# Sequence variants of a nanobody designed against a PepSY domain-containing protein

Target, a PepSY domain-containing protein from Alphaproteobacteria: MVLVLLSLPPARAQQAEVKEAAQSFNCKPTKLEVMKQVTGRMPETLYKVSCATPKDAFVLVQCRNRTCTVIR

Starting nanobody binder, numbered sequentially along the chain: DVQLVESGGGLVQPGGSLRLSCAASGFTISPYIMSWFRQAPGKEREFIGAISSDGRTTYYAVSEKGRFTISRDNSKNTLYLQMNSLRPEDTAVYYCAAIRVVRGSDDGPATSYWGQGTLVTVSS

This is the structural model for those sequences.
């Protein structure tokens, strides 16, 4: 029996990385919203990550090629 | 008082152009990422694009590539959105936002400010 490697679906694994990226910039994530999604040869997703404090604070996280970075 | 104020909205015919401004008061935009969003009636807020604090890097939603240009002038404390080839589906309230992120070892959370919006109507 071949054990299929249990990996998170790409969206769930990417969301975990997005949350970690936001946390490194003092943002405790409360909500992730997809702002832009490009499919195809060079897929790209831009997330808006709401922060717990201050009220209405957020950061933007760009994910490309399985690498997510906070836009600065 | 900290404030972002958008201006330049109005009624324009399809195919027309508009330039929006977002003027900041009570703080300087220099260390901030600046961004544009829009919200059409009955829809969720949509990202348009963002520009880095030094103005060297821009990020655009795919649907806006080539028609919209974001720029900033830190000396005038102002963000701009040049919109060309406008279409009725561009009708929305346009908002600017300022975002400043700091490293985790620095005190202080991410800081964000939002404007109150300017209405753009594209109709024949």
């Amino acid at each position: 029996m071949v054990l299929v490697l249990l990996s998170l679906p790409p969206a769930r694994a990417q969301q975990a990385e997005v949350k970690e990226a936001a946390q490194s910039f003092n943002c405790k994530p409360t909500k992730l919203e997809v702002m832009k999604q490009v499919t195809g040869r060079m897929p790209e997703t831009l997330y808006k990550v709401s922060c717990a404090t201050p009220k209405d604070a957020f950061v933007l996280v760009q994910c490309r090629n399985r690498t997510c970075t906070v836009i600065r | 008082d900290v404030q972002l104020v958008e201006s330049g909205g109005g009624l324009v015919q399809p195919g027309g152009s508009l330039r929006l401004s977002c003027a900041a008061s009570g703080f300087t935009i220099s260390p901030y990422i600046m961004s544009w969003f829009r919200q059409a009636p009955g829809k969720e807020r949509e990202f348009i694009g963002a520009i880095s604090s030094d103005g060297r890097t821009t990020y655009y939603a795919v649907s806006e590539k080539g028609r919209f240009t974001i720029s900033r002038d830190n000396s005038k404390n102002t963000l701009y959105l040049q919109m060309n080839s406008l279409r009725p589906e561009d009708t929305a309230v346009y908002y600017c936002a300022a975002i400043r992120v700091v490293r985790g070892s620095d005190d202080g959370p991410a800081t964000s400010y939002w404007g109150q919006g300017t209405l753009v109507t594209v109709s024949s």

All structures and effects of sequence changes described here are computational predictions, not measurements.

## Step 1: I33P and Y59R

In the starting design, the first parent, binder I33 in CDR1 rests against target I71 and R72, and binder Y59 in CDR2 meets target Q62 and I71. Swapping them for proline and arginine is predicted to be deleterious, so the parent stays. The variant has no reliable placement on the target. Proline may distort the backbone, or arginine may suit target I71 less than an aromatic ring does.

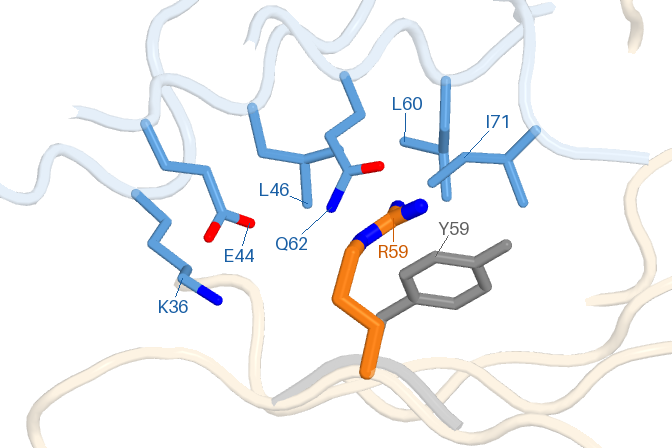
Y59R laid onto the parent's pose near target L46, Q62 and I71, with the old side chain gray, the new one orange and target residues blue. Throughout, dashed lines are the polar contacts of just the one model drawn; the discussion ignores those that don't recur across predictions.

## Step 2: I33W and V101I

These swaps enlarge binder I33, beside target I71 and R72, and binder V101 in CDR3, which sits among target F25, V59, V70 and R72. Predicted binding is weaker, and neither is kept. No dependable complex emerges. Crowding by tryptophan, much the larger change, is plausible, although its effect is not isolated.

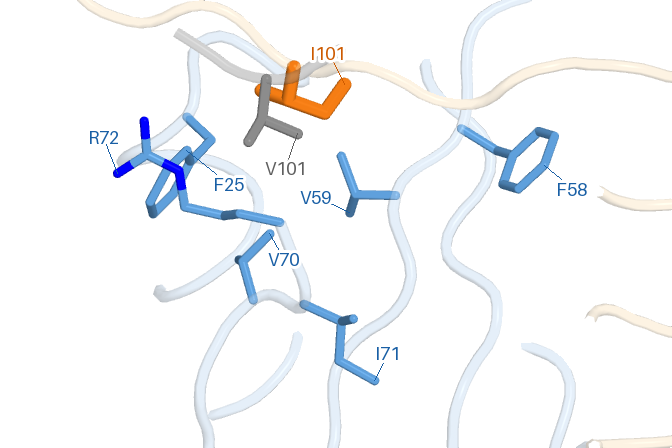
V101I among target F25, V59, V70 and R72.

## Step 3: R103D and P109Y

In CDR3, binder R103 lies near the similarly charged target R72, while binder P109 leans on target T53 and P54. Introducing aspartate and tyrosine is predicted to be neutral, leaving the parent in place.

Binder D103 forms a salt bridge with target R72, but binder Y109 only grazes target F25 and N26. A backbone hydrogen bond appears between binder A110 and target F25, while the one between binder G104 and target S24 disappears, as does binder V101's contact with target V59. The gains and losses may cancel.

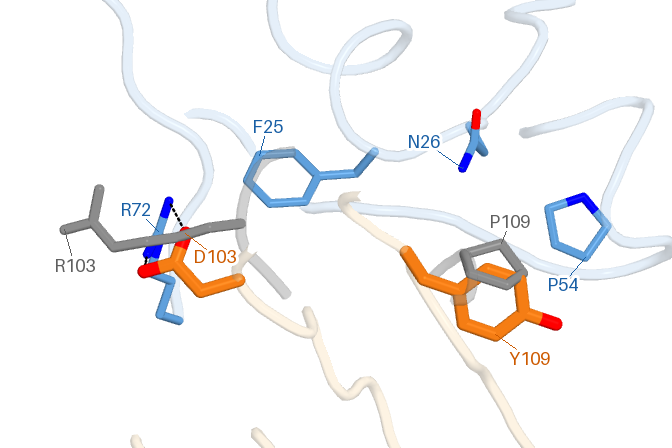
R103D and P109Y near target F25, N26, P54 and R72, with the parent laid onto the new pose.

## Step 4: I33M and S112E

Methionine replaces binder I33 next to target I71 and R72. Glutamate replaces binder S112 in CDR3, which touches target A57 and hydrogen-bonds to the backbone of target F58. The variant is expected to be a weaker binder and is dropped. Its position on the target is uncertain. A charge beside nonpolar residues could be costly, as could methionine's flexibility.

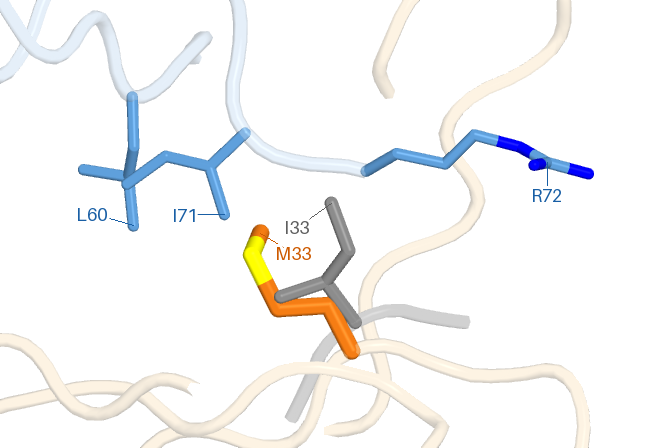
I33M beside target L60, I71 and R72.

## Step 5: S52Y

Binder S52 in CDR2 makes only marginal contact with target R72. Tyrosine here is predicted to be harmful, so serine remains. The variant cannot be placed with confidence, but the result suggests that there is too little room for a large ring.

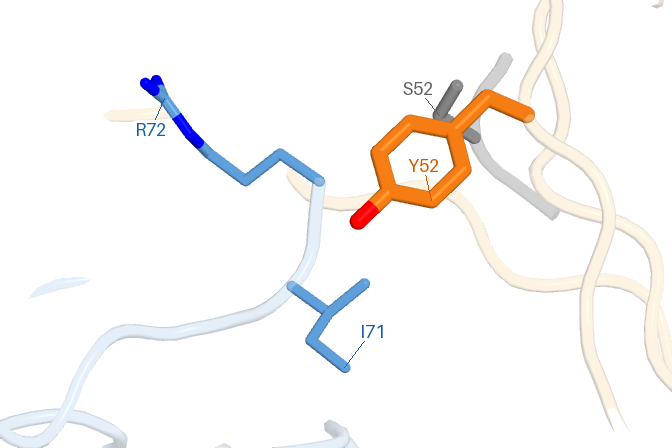
S52Y near target I71 and R72.

## Step 6: S52D and A97D

Aspartate replaces both binder S52, at the fringe of target R72, and binder A97 in CDR3, which lies against target F58. The pair is predicted to be deleterious and is set aside. No well-defined binding mode results. Burying a carboxylate against a phenyl ring is a likely penalty, though S52D may contribute.

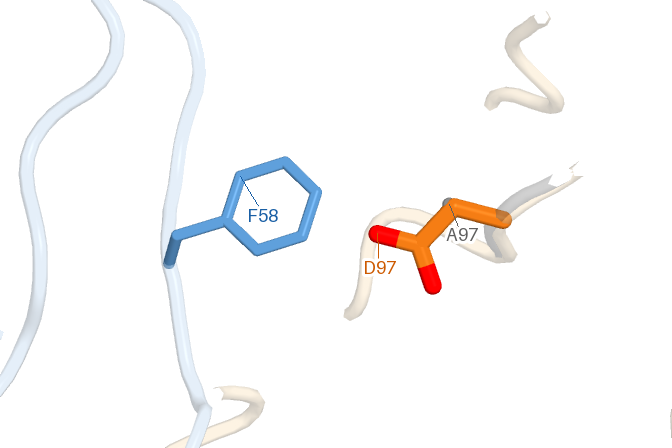
A97D beside target F58, with the variant laid onto the parent's pose.

## Step 7: S53A and P109E

Binder S53 in CDR2 brushes target R72, and binder P109 contacts target T53 and P54. Changing them to alanine and glutamate leaves predicted binding about the same, and the parent stands. Binder A53 has no consistent partner, while binder E109 just reaches target F25 and N26. Neither original side chain appears essential.

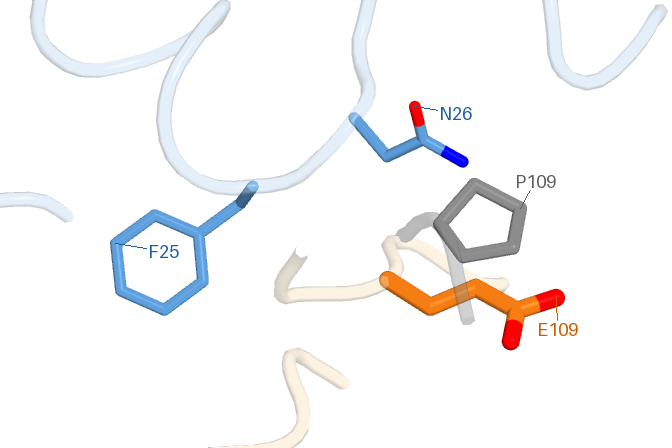
P109E near target F25 and N26, with the parent laid onto the new pose.

## Step 8: V101L

This swap lengthens binder V101 within the patch formed by target F25, V59, V70 and R72. It is predicted to be harmless but offers no gain, so valine stays. Leucine reaches the same residues, suggesting that the patch accepts a slightly larger aliphatic group.

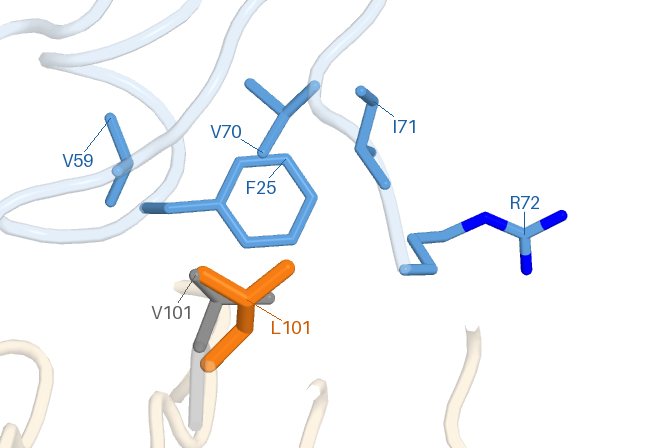
V101L among target F25, V59, V70 and R72.

## Step 9: V102T and A110P

Both CDR3 residues touch the target only lightly: binder V102 at target S24, F25 and N26, and binder A110 at target F25, N26, P54, A57 and V59. With threonine and proline in their places, predicted binding is stronger, and this variant becomes the parent.

Binder P110 nestles against target C27, C51 and V59, while binder T102 remains peripheral and binder I99 loses contact with target L60. Proline may fill a nonpolar hollow and stiffen the loop, but the gain belongs to the pair, since neither swap is tried alone.

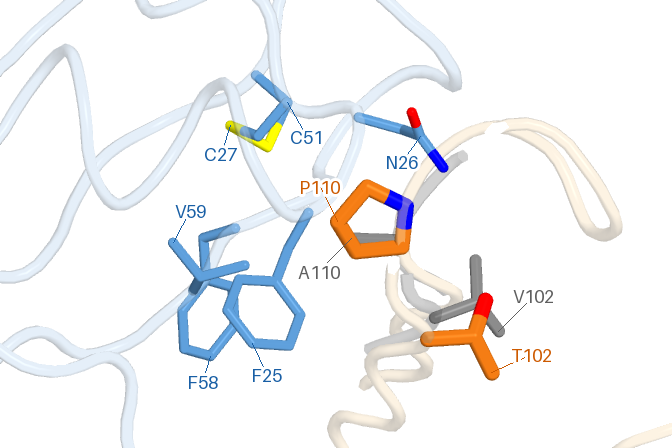
A110P and V102T near target F25, N26, C27, C51 and V59.

## Step 10: I33V

Valine shortens binder I33 by one carbon where it meets target I71 and R72. The swap is predicted to be beneficial and is carried forward. Binder V33 keeps the same partners, so the contacts do not explain the gain. A compact branched side chain may simply fit with less strain.

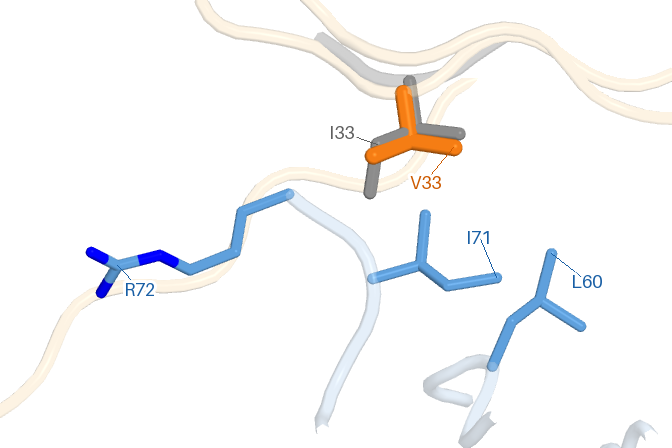
I33V beside target L60, I71 and R72.

## Step 11: G104Q

In the current parent, the backbone of binder G104 in CDR3 hydrogen-bonds to target N26. Glutamine at this position is predicted to be neutral and is not adopted. It skims target S24 and N26 without making that bond, which therefore seems dispensable.

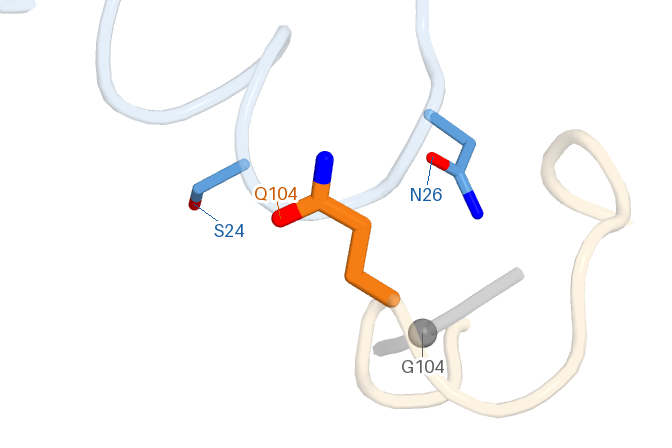
G104Q near target S24 and N26.

## Step 12: S52T and P109A

Threonine replaces binder S52, which lightly touches target R72, and alanine replaces binder P109, which rests on target T53 and P54. Expected binding is essentially unchanged, and the parent is retained. Only faint contacts result, from binder T52 to target I71 and R72 and from binder A109 to target N26, T53 and P54. Both positions appear to tolerate small substitutes.

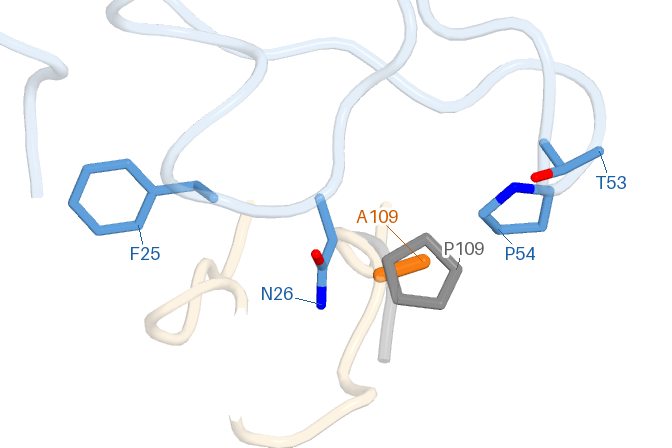
P109A near target N26, T53 and P54.

## Step 13: G104T

Binder G104, with its backbone hydrogen bond to target N26, now becomes threonine. This variant is expected to be a weaker binder, so glycine stays. The bond survives, leaving no explanation in the contacts. Because the longer glutamine is tolerated, the cost may come from threonine's branching next to the backbone, which restricts the shapes a loop can adopt.

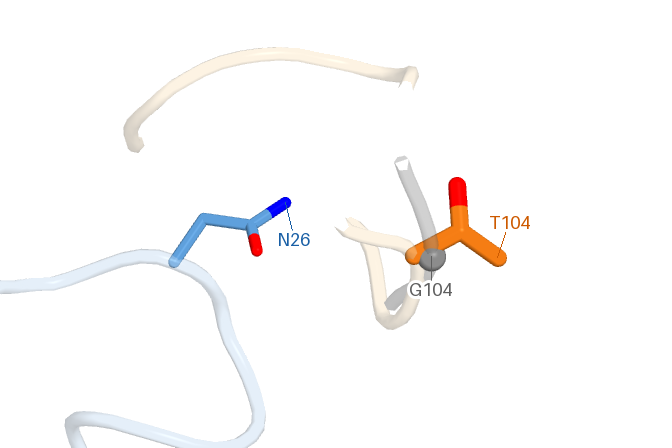
G104T beside target N26.

## Step 14: V101D and G104E

Acidic residues replace binder V101, set among target F25, V59, V70 and R72, and binder G104, hydrogen-bonded to target N26. Predicted binding is far weaker, and the pair is discarded.

Both new side chains form salt bridges with target R72. Binder D101 still touches target F25 but loses V59 and V70. Binder P110 also loses target C51, although binder I99 regains target L60. The salt bridges probably cannot repay the cost of placing charge on a hydrophobic patch, but each swap's share is unresolved.

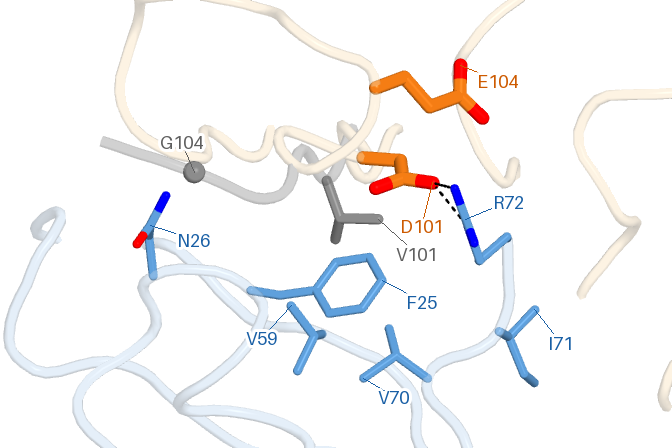
V101D and G104E near target F25, N26, V59, V70 and R72.

## Step 15: I99W

Binder I99 in CDR3 lies against target F58. A swap to tryptophan is predicted to be harmful and is not kept. The indole reaches target F58, V59, L60 and I71, and binder F47 gains contact with target L60, but binder S112 loses its hydrogen bond to the target F58 backbone. The added bulk may shift neighbouring residues enough to outweigh the broader contact.

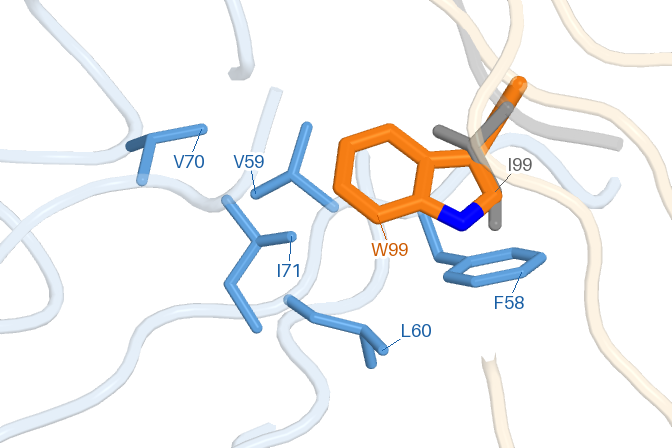
I99W against target F58, V59, L60 and I71.

## Step 16: S52A

Alanine removes the hydroxyl of binder S52, which lies just within reach of target R72. The predicted effect is neutral, and the parent is unchanged. Binder A52 keeps that slight contact, and binder S53 gains a hydrogen bond to the target R72 backbone. Small size seems to matter more at position 52 than the hydroxyl.

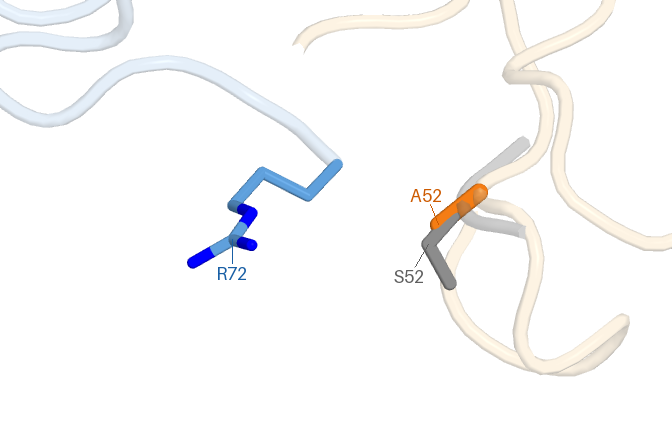
S52A beside target R72.

## Step 17: V101Y

Tyrosine takes the place of binder V101 among target F25, V59, V70 and R72. The swap is predicted to be deleterious, and valine is retained. The ring keeps target F25, V59 and V70 and trades R72 for I71, whose backbone it also hydrogen-bonds. These contacts show no obvious defect, but a rigid aromatic group may fit less comfortably than valine or leucine.

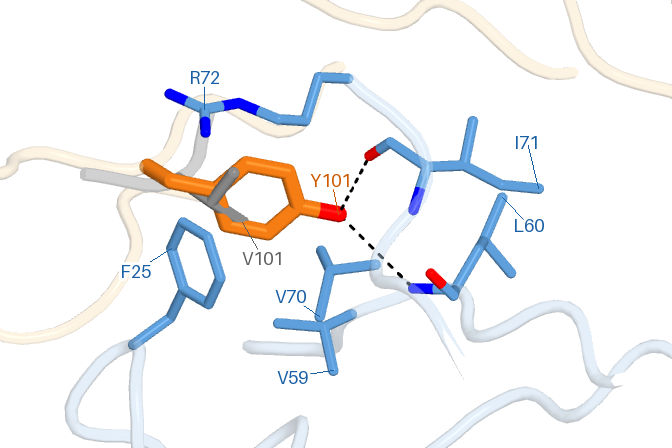
V101Y among target F25, V59, V70 and I71.

## Step 18: D107G and S112V

Binder D107 in CDR3 has no persistent target contact, whereas binder S112 touches target A57 and hydrogen-bonds to the target F58 backbone. Swapping them for glycine and valine is predicted to be helpful, and both enter the parent.

Binder V112 gives up the hydrogen bond and lies against target A57 and F58. The backbones of binder G107 and T102 now bond to target N26, and that of binder G104 to the target S24 backbone, while binder P109 loses target T53. Valine may better match the nonpolar surface, and glycine may let the loop settle closer, though their contributions cannot be separated.

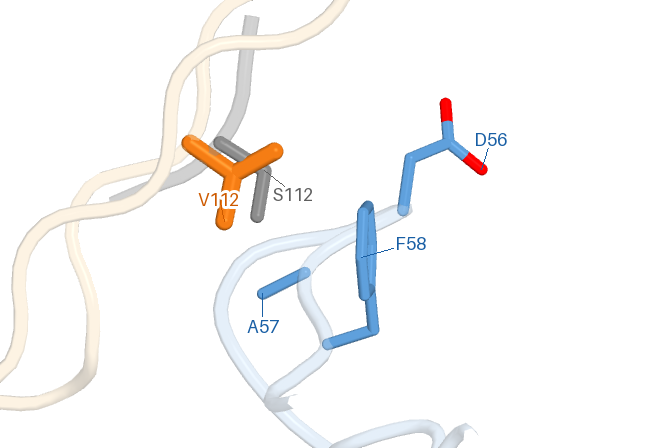
S112V beside target D56, A57 and F58.

## Step 19: V101W and G108T

Tryptophan replaces binder V101, now in contact with target F25, V59 and V70, and threonine replaces binder G108 in CDR3, whose backbone bonds to target N26. The result is expected to be a much weaker binder, and the parent stays.

Both positions keep their partners, but binder G104 loses its bond to target S24 and binder P110 parts from target V59. Either the bulky indole or the loss of glycine's flexibility could be displacing the loop.

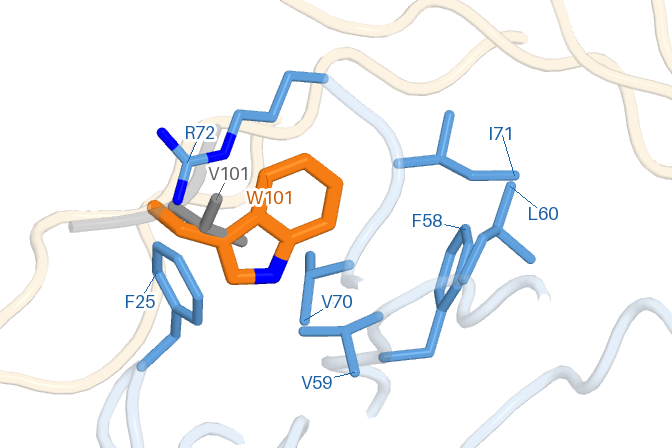
V101W among target F25, V59 and V70.

## The resulting design and the target's preferences

The best design of the series carries I33V, V102T, D107G, A110P and S112V. Its interface is modelled with confidence, and its predicted binding is far stronger than that of the starting design.

Final sequence: DVQLVESGGGLVQPGGSLRLSCAASGFTISPYVMSWFRQAPGKEREFIGAISSDGRTTYYAVSEKGRFTISRDNSKNTLYLQMNSLRPEDTAVYYCAAIRVTRGSDGGPPTVYWGQGTLVTVSS

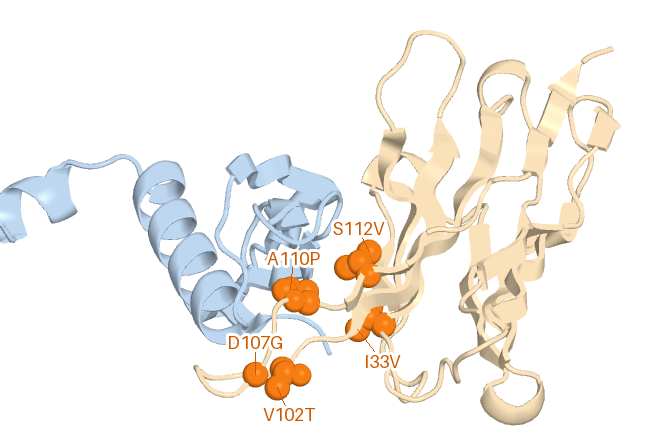
The whole final complex, with the target pale blue, the binder pale orange and side chains that differ from the start as orange spheres.

The predictions favor a largely nonpolar interface led by CDR3. Binder A97, I99 and V112, with framework F37 and W114, surround target F58. Binder position 101 suits a modest aliphatic side chain, valine or leucine, against target F25, V59 and V70, and proline at binder 110 fits against target C27, C51 and V59. Valine is preferred at binder 33, beside target I71 and R72. The aromatic binder residues F47 and Y59 extend the interface across target M35, L46, Q62 and I71.

The favored polar contacts come mostly from the backbone of binder T102, G104, G107 and G108, around target S24 and N26. Glycine suits this stretch, although glutamine is tolerated at 104. Binder position 52 is best kept small, while 109 accepts varied side chains in the pairs tried.

The predictions argue against aromatic bulk at binder 52, 99 and 101, and against threonine at 104. On the less certain evidence of paired swaps, they also disfavor acidic residues at binder 97, 101 and 112. Salt bridges to target R72 accompany no predicted gain, and a close nonpolar fit appears to count for more than added size or charge.